Designing a nanobody against a DUF1902 domain-containing protein

How can one small binder satisfy charged side chains, exposed backbone and a partly greasy helix at once? That is the problem posed by this site on a DUF1902 domain-containing protein from Rhodopila globiformis. Every structure and outcome here is computed, so better and worse refer to predictions and never to measured binding.

The target sequence is: MERMMADQPLGHDKPGADDMGSLQVQAHWDAAAEVWWAESDDLPGLATEAPSFPELMTHIKSLAPTIIRENLGRRPDGLSVRVAGNASEETFKING

The starting nanobody is: EVQLVESGGGLVQAGGSLRLSCVASGITISGEALAWYRQPPGNERDWVATIFHDRTRYADSVKGRFTVSRDNAKNTLYLQMNSLEPEDTATYYCWDNYRQIWGQGTLVTVSS

Here is the predicted structure of the unmutated complex.
Amino acid sequence: MERMMADQPLGHDKPGADDMGSLQVQAHWDAAAEVWWAESDDLPGLATEAPSFPELMTHIKSLAPTIIRENLGRRPDGLSVRVAGNASEETFKING
Amino acid sequence: EVQLVESGGGLVQAGGSLRLSCVASGITISGEALAWYRQPPGNERDWVATIFHDRTRYADSVKGRFTVSRDNAKNTLYLQMNSLEPEDTATYYCWDNYRQIWGQGTLVTVSS
């Protein structure tokens, strides 16, 4: 199972049987700074913030394809990204 | 033009320490999400560490041994690497998240 790809990269704790499943991004509201910020074990280089959840989604949609393609060496097309936190969530599929 | 230039790589014995630098020009790093990645010879690029504001994150393989930091006066990102192991041998790259640019890389070789 976890050996579908010969030398799959090790992330933090999620082995990559990566197909069309959703990549997870955690969103956090920082009340002191009054911003939403994002991090992800599936997208380890992702770090961004915005004053609202819709703006946060705009930033993540802009960054995710590049992080997947250029930083992690994977094709982004067809992958879905789920962003969730503090009772907010949204999923988008990367177009290619 | 925006540019990131890494330096400080070299040959070091296992158990040793090394500090990498990434000097930025054309941007002010204090507002940027910056990261270190590494690419072992013949292998895929691996995330190492990220710094954004006062938040830092590390790959499990380097926690407790590596420290990412920045010096805003010098517009420079650092990676302090302690207790180096042969498995840390790689070309190390800095990355600016917002501008989606890479540095040119600096080679670290850890000998046993």

Residues are numbered sequentially along each chain, without an antibody numbering scheme. Each variant is compared with the reference, the best design so far, which at first is the starting nanobody.

1. What happens if we swap W to F at position 95, in the binder's CDR3, where the tryptophan rests against the target's helical T66 and N71? Predicted affinity decreases sharply, and the reference stands. No reliable binding arrangement emerges, perhaps because the smaller ring covers too little of the helix.

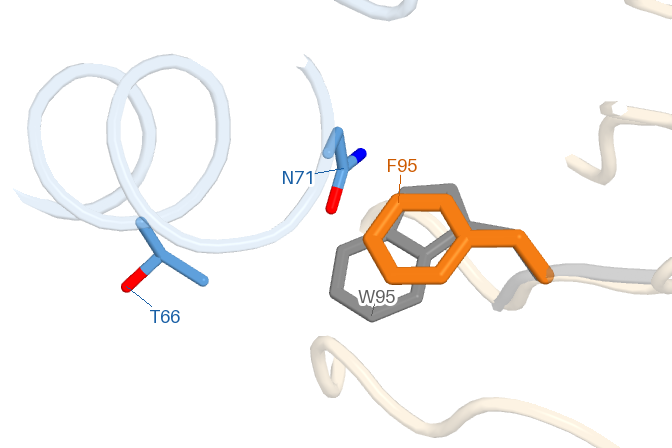
W to F at position 95, overlaid on the earlier design's pose near T66 and N71, with the old side chain gray, the new one orange and target residues blue. Here and below, any dashes link polar atoms that lie close in one sampled model; the text goes by what most predictions agree on, which may be fewer bonds.

2. What about F to L at position 52 together with H to R at position 53? In CDR2, F52 lies against the target's A47, T48 and E49, while H53 hydrogen-bonds to E49. The pair is predicted to be strongly advantageous and becomes the reference. L52 covers the same residues, R53 forms a salt bridge with E49, and the binder's R55 gains one with the target's D30. Better charge pairing is a plausible reason, though we cannot credit either swap alone.

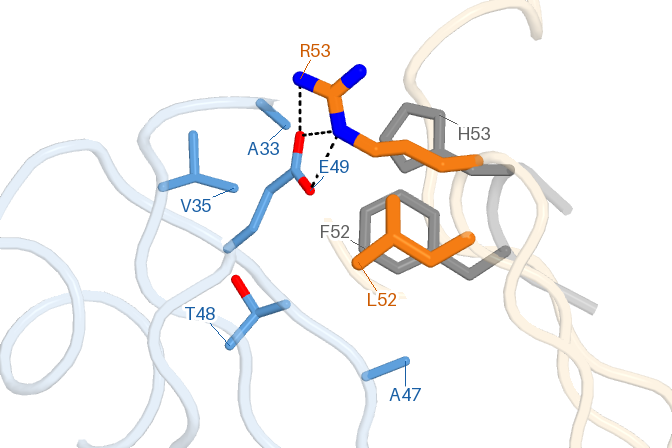
F to L at position 52 and H to R at position 53, beside target A47, T48 and E49.

3. How does R to Q at position 57 fare? This CDR2 arginine forms salt bridges with the target's E39 and D41 and hydrogen-bonds to the backbone of S40. The swap is predicted to be tolerated, with no real gain, so the reference stays. The binder shifts, and Q57 hydrogen-bonds to the backbone of the target's G45 and L46. The binder's T50 also bonds to G45, while its N97 lets go of that residue. Gains and losses appear to cancel.

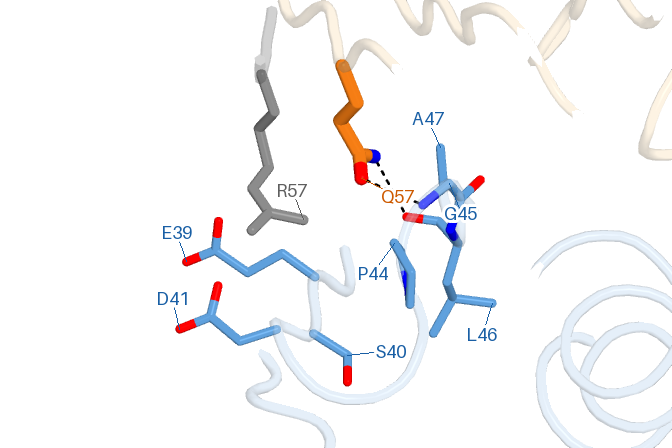
R to Q at position 57, with target E39, D41, G45 and L46.

4. And R to I at position 57, replacing the same partner of the target's E39, S40 and D41? This is predicted to be severely damaging. The binder shifts, I57 only grazes the target's L46, and the binder's R55 loses its salt bridge to E49. Unlike glutamine, isoleucine has no side-chain hydrogen bonds to offer in exchange, which probably explains the difference.

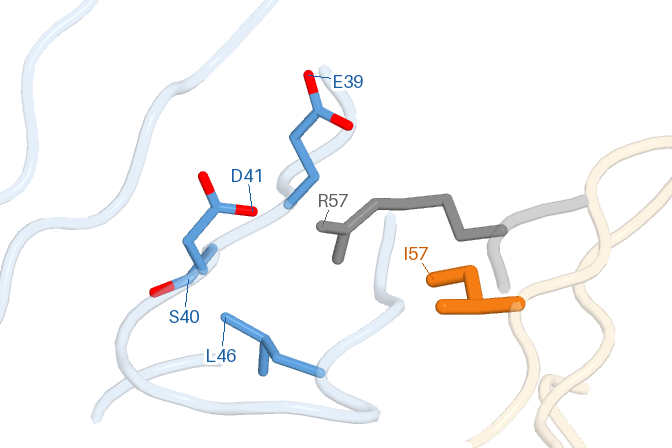
R to I at position 57, with target E39, S40, D41 and L46.

5. Now take R to L at position 55, in CDR2. The arginine lies against the target's W37 and pairs with D30 and E49, so how does leucine compare? Predicted affinity decreases steeply. L55 still touches W37, but the salt bridges are gone, as is a hydrogen bond from the binder's Q100 to the target's S62. Contact with the ring alone seems insufficient.

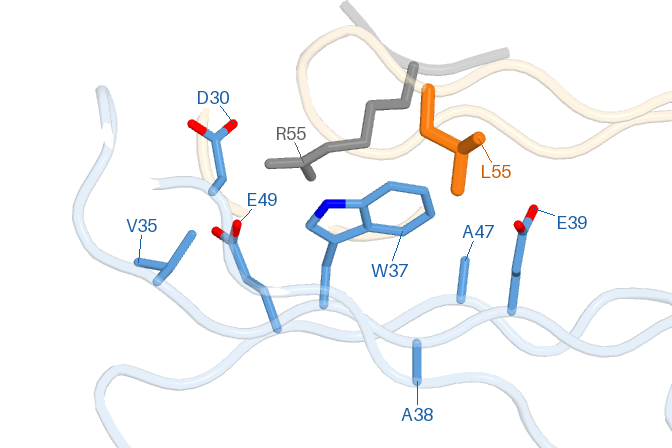
R to L at position 55, among target D30, W37 and E49.

6. What of R to I at position 55, putting a differently branched chain where arginine meets the target's D30, W37 and E49? Again the swap is predicted to be very damaging. I55 keeps only the contact with W37. Two shapes with the same result suggest that the missing charge matters more than the branching.

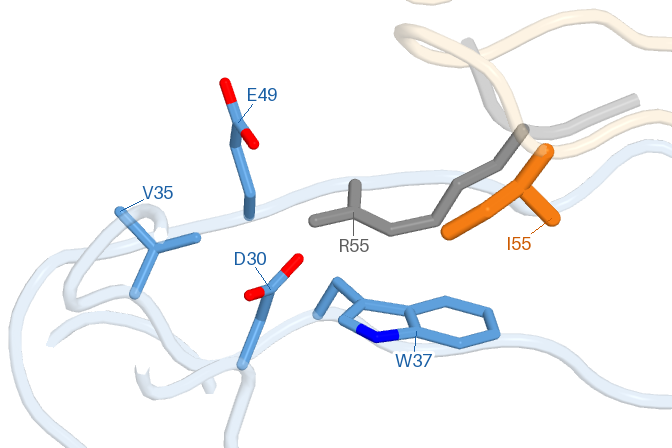
R to I at position 55, among target D30, W37 and E49.

7. What follows from N to S at position 97? This CDR3 asparagine hydrogen-bonds to the backbone of the target's G45 and touches L63. Predicted affinity increases, and the variant becomes the reference. S97 still touches L63 but bonds to the backbone of A47 instead, while the binder's W95 trades contact with T66 for I67. A shorter side chain may fit more comfortably between the target's loop and helix.

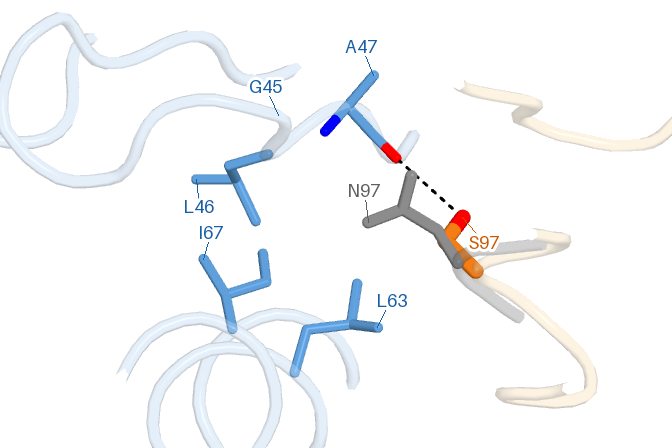
N to S at position 97, near target G45, A47 and L63.

8. Suppose we combine L to N at position 52 with R to P at position 57. What happens to a CDR2 in which L52 covers the target's A47 to E49 and R57 engages E39 to D41? The combination is predicted to be highly damaging, and no convincing complex forms. Asparagine gives up nonpolar surface, and proline removes a charge while constraining the backbone. Either or both could be responsible.

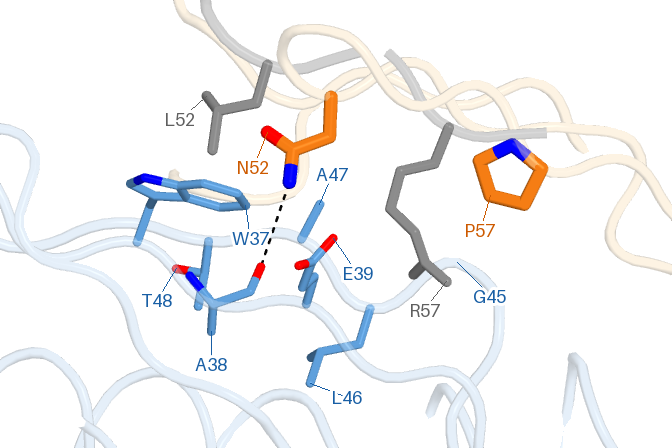
L to N at position 52 and R to P at position 57, near target E39, A47 and T48.

9. How about S to R at position 97, where serine bonds to the target's A47 backbone and touches L63? Predicted affinity decreases greatly. The binder finds no dependable placement, plausibly because a long, charged side chain cannot be housed in this narrow, partly nonpolar spot.

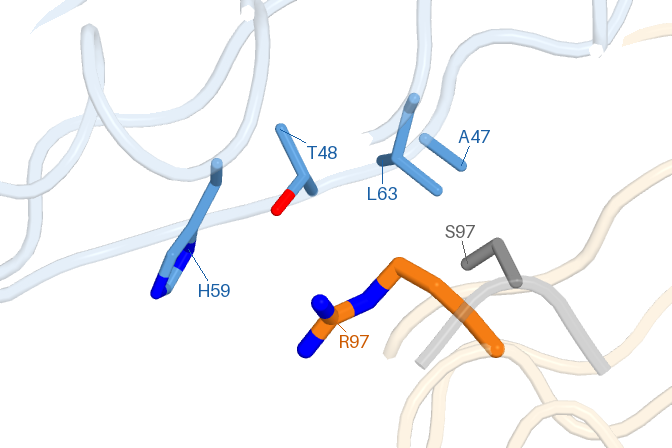
S to R at position 97, near target A47, H59 and L63.

10. Consider R to M at position 55. How does a long, flexible, neutral chain compare with the arginine that meets the target's D30, W37 and E49? It is predicted to be damaging, though less so than leucine or isoleucine were on the earlier reference. M55 touches W37 without any salt bridge. Methionine may mimic the arginine's stalk, but it cannot replace the charged tip.

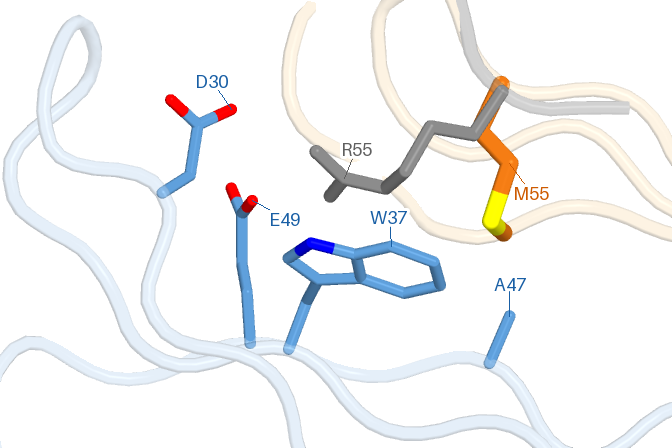
R to M at position 55, among target D30, W37 and E49.

11. What do R to K at position 53 and S to L at position 97 do together? R53 pairs with the target's E49, and S97 contacts A47 and L63. Predicted affinity decreases, so the reference holds. K53 preserves the salt bridge, while L97 lies against L46 and A47 without the backbone hydrogen bond, and the binder's Q100 loses contacts with S62 and L63. Crowding by leucine is a reasonable suspicion, but the lysine may contribute too.

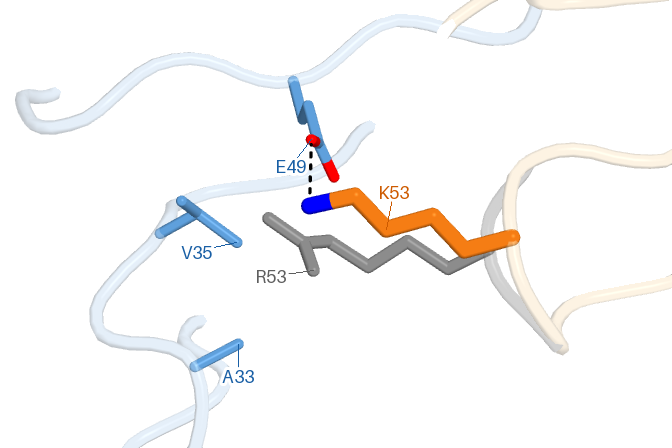
R to K at position 53, with target A33, V35 and E49.

12. Next come L to K at position 52 and R to Y at position 53. With L52 on the target's A47 to E49 and R53 paired with E49, what does moving the positive charge one place do? It is predicted to be severely damaging, leaving no credible docked structure. Lysine may be poorly suited to the packing site, and tyrosine cannot form the salt bridge, but their effects are not separable here.

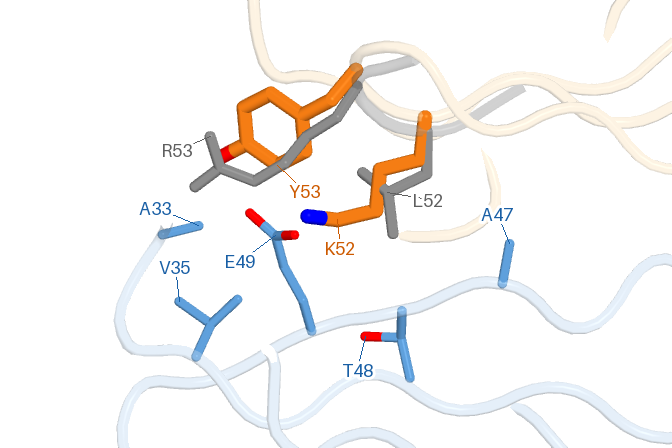
L to K at position 52 and R to Y at position 53, overlaid on the earlier design's pose near target A47, T48 and E49.

13. What about S to A at position 97, removing the hydroxyl from the residue that bonds to the target's A47 and touches L63? The swap is predicted to be tolerated, and with no clear change the reference keeps its serine. A97 makes only glancing contact with A47 and L63. Small size therefore seems to count for more here than the hydrogen bond.

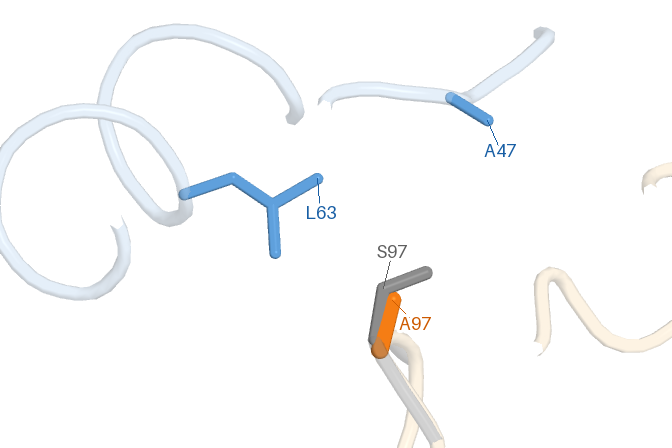
S to A at position 97, between target A47 and L63.

14. How does L to K at position 52 fare alongside R to F at position 55? The leucine covers the target's A47 to E49, and the arginine meets D30, W37 and E49. Predicted affinity decreases drastically, and no trustworthy complex results. Losing the charge at 55 has been costly by itself, so we learn little about the lysine's share.

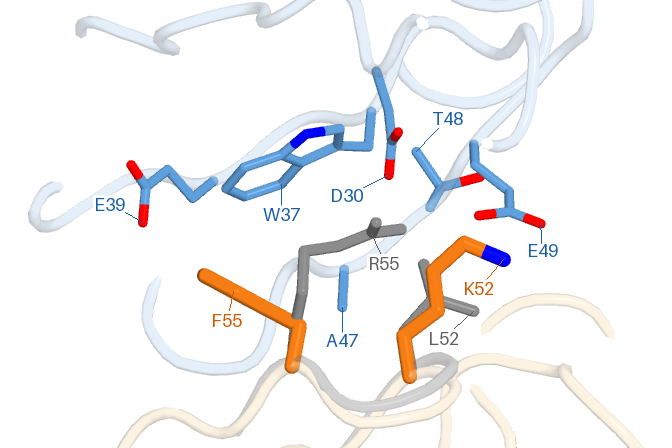
L to K at position 52 and R to F at position 55, overlaid on the earlier design's pose near target D30, W37, A47 and E49.

15. What does R to Q at position 57 do with serine now at 97? As before, the arginine engages the target's E39, S40 and D41. This time the swap is predicted to be advantageous, and it joins the reference. Q57 bonds to the backbone of G45 and L46, the binder's T50 bonds to G45, and its framework Y37 and W47 gain contacts with the target's E70 and N71, respectively. In variant 3, the swap cost N97 its bond to G45. S97 has no such bond to lose, which may be why the same exchange now pays.

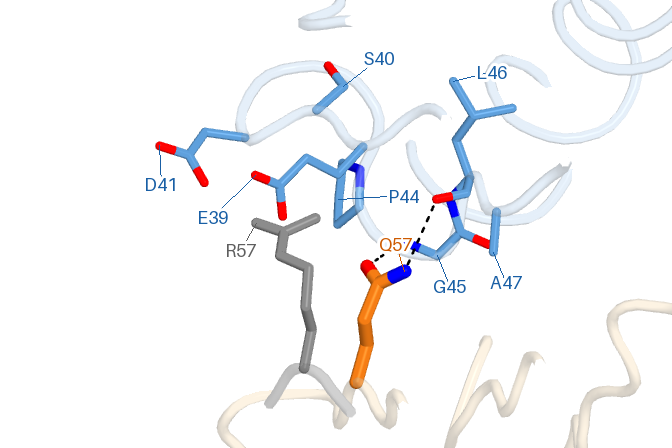
R to Q at position 57, with target E39, D41, G45 and L46.

16. What happens with L to Q at position 52 alone, where leucine lies across the target's A47, T48 and E49? The prediction is that it is highly damaging, with no well-defined complex. Since phenylalanine and leucine both sit here in modelled complexes, this position probably needs a nonpolar side chain. That also fits the variants carrying asparagine or lysine.

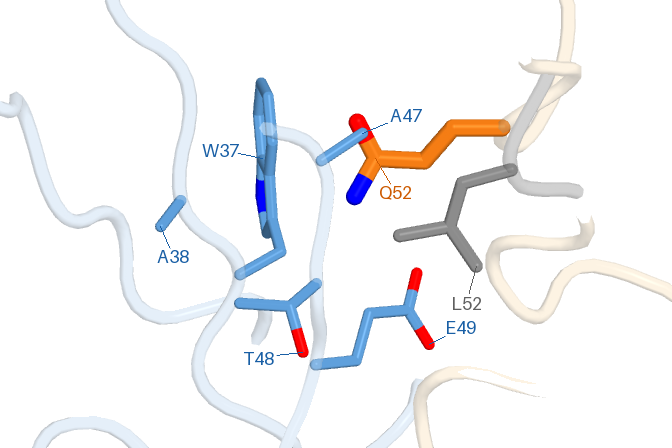
L to Q at position 52, near target W37, A47, T48 and E49.

17. And R to K at position 53 with R to Q at position 55? In the current reference both arginines pair with the target's E49, and R55 also touches W37. Predicted affinity decreases, and the reference is kept. K53 retains its salt bridge, whereas Q55 only rests on W37. The lost charge at 55 is the likelier cause, although lysine at 53 is never tested alone.

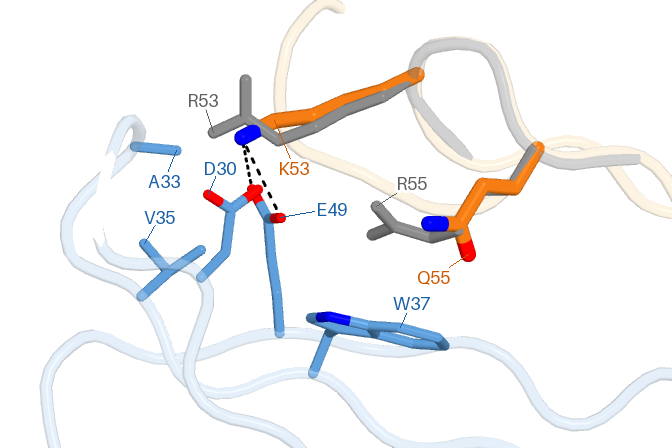
R to K at position 53 and R to Q at position 55, with target D30, W37 and E49.

The best design overall is variant 15, which carries F to L at position 52, H to R at position 53, R to Q at position 57 and N to S at position 97. Its interface is modelled with confidence, and its predicted affinity is far above that of the starting nanobody.

Its sequence is: EVQLVESGGGLVQAGGSLRLSCVASGITISGEALAWYRQPPGNERDWVATILRDRTQYADSVKGRFTVSRDNAKNTLYLQMNSLEPEDTATYYCWDSYRQIWGQGTLVTVSS

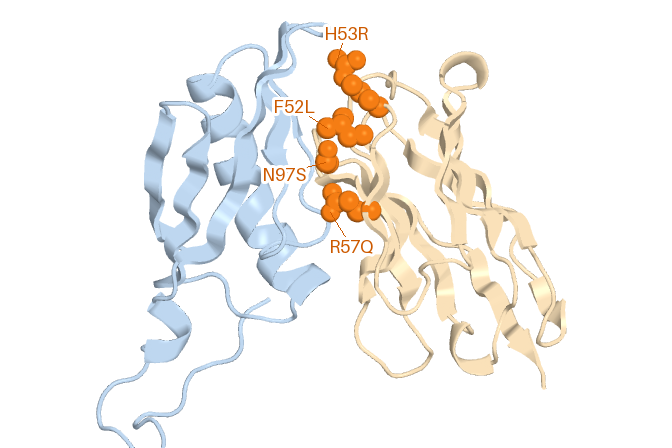
The final complex, with the target pale blue, the binder pale orange and the side chains that differ from the start as orange spheres.

So what does this target want from a binder? In CDR2, the predictions favor a nonpolar leucine at 52 over the target's A47 to E49, with arginines at 53 and 55 pairing with E49 and the latter also lying against W37. At 57 they favor a side chain that can hydrogen-bond, best of all glutamine reaching the G45 and L46 backbone when serine occupies 97. In CDR3 they favor tryptophan at 95 against the target's helix and a small residue, serine or alanine, at 97 beside L63. The binder's Q100 and its framework Y37, R45, W47 and W102 complete the modelled contact with the helix and loop, though none is varied here.

The predictions argue against polar or charged residues at 52, neutral ones at 55, isoleucine at 57, phenylalanine at 95 and bulk at 97. They also favor revisiting a tolerated swap once a nearby residue has changed, since its value can depend on the rest of the interface.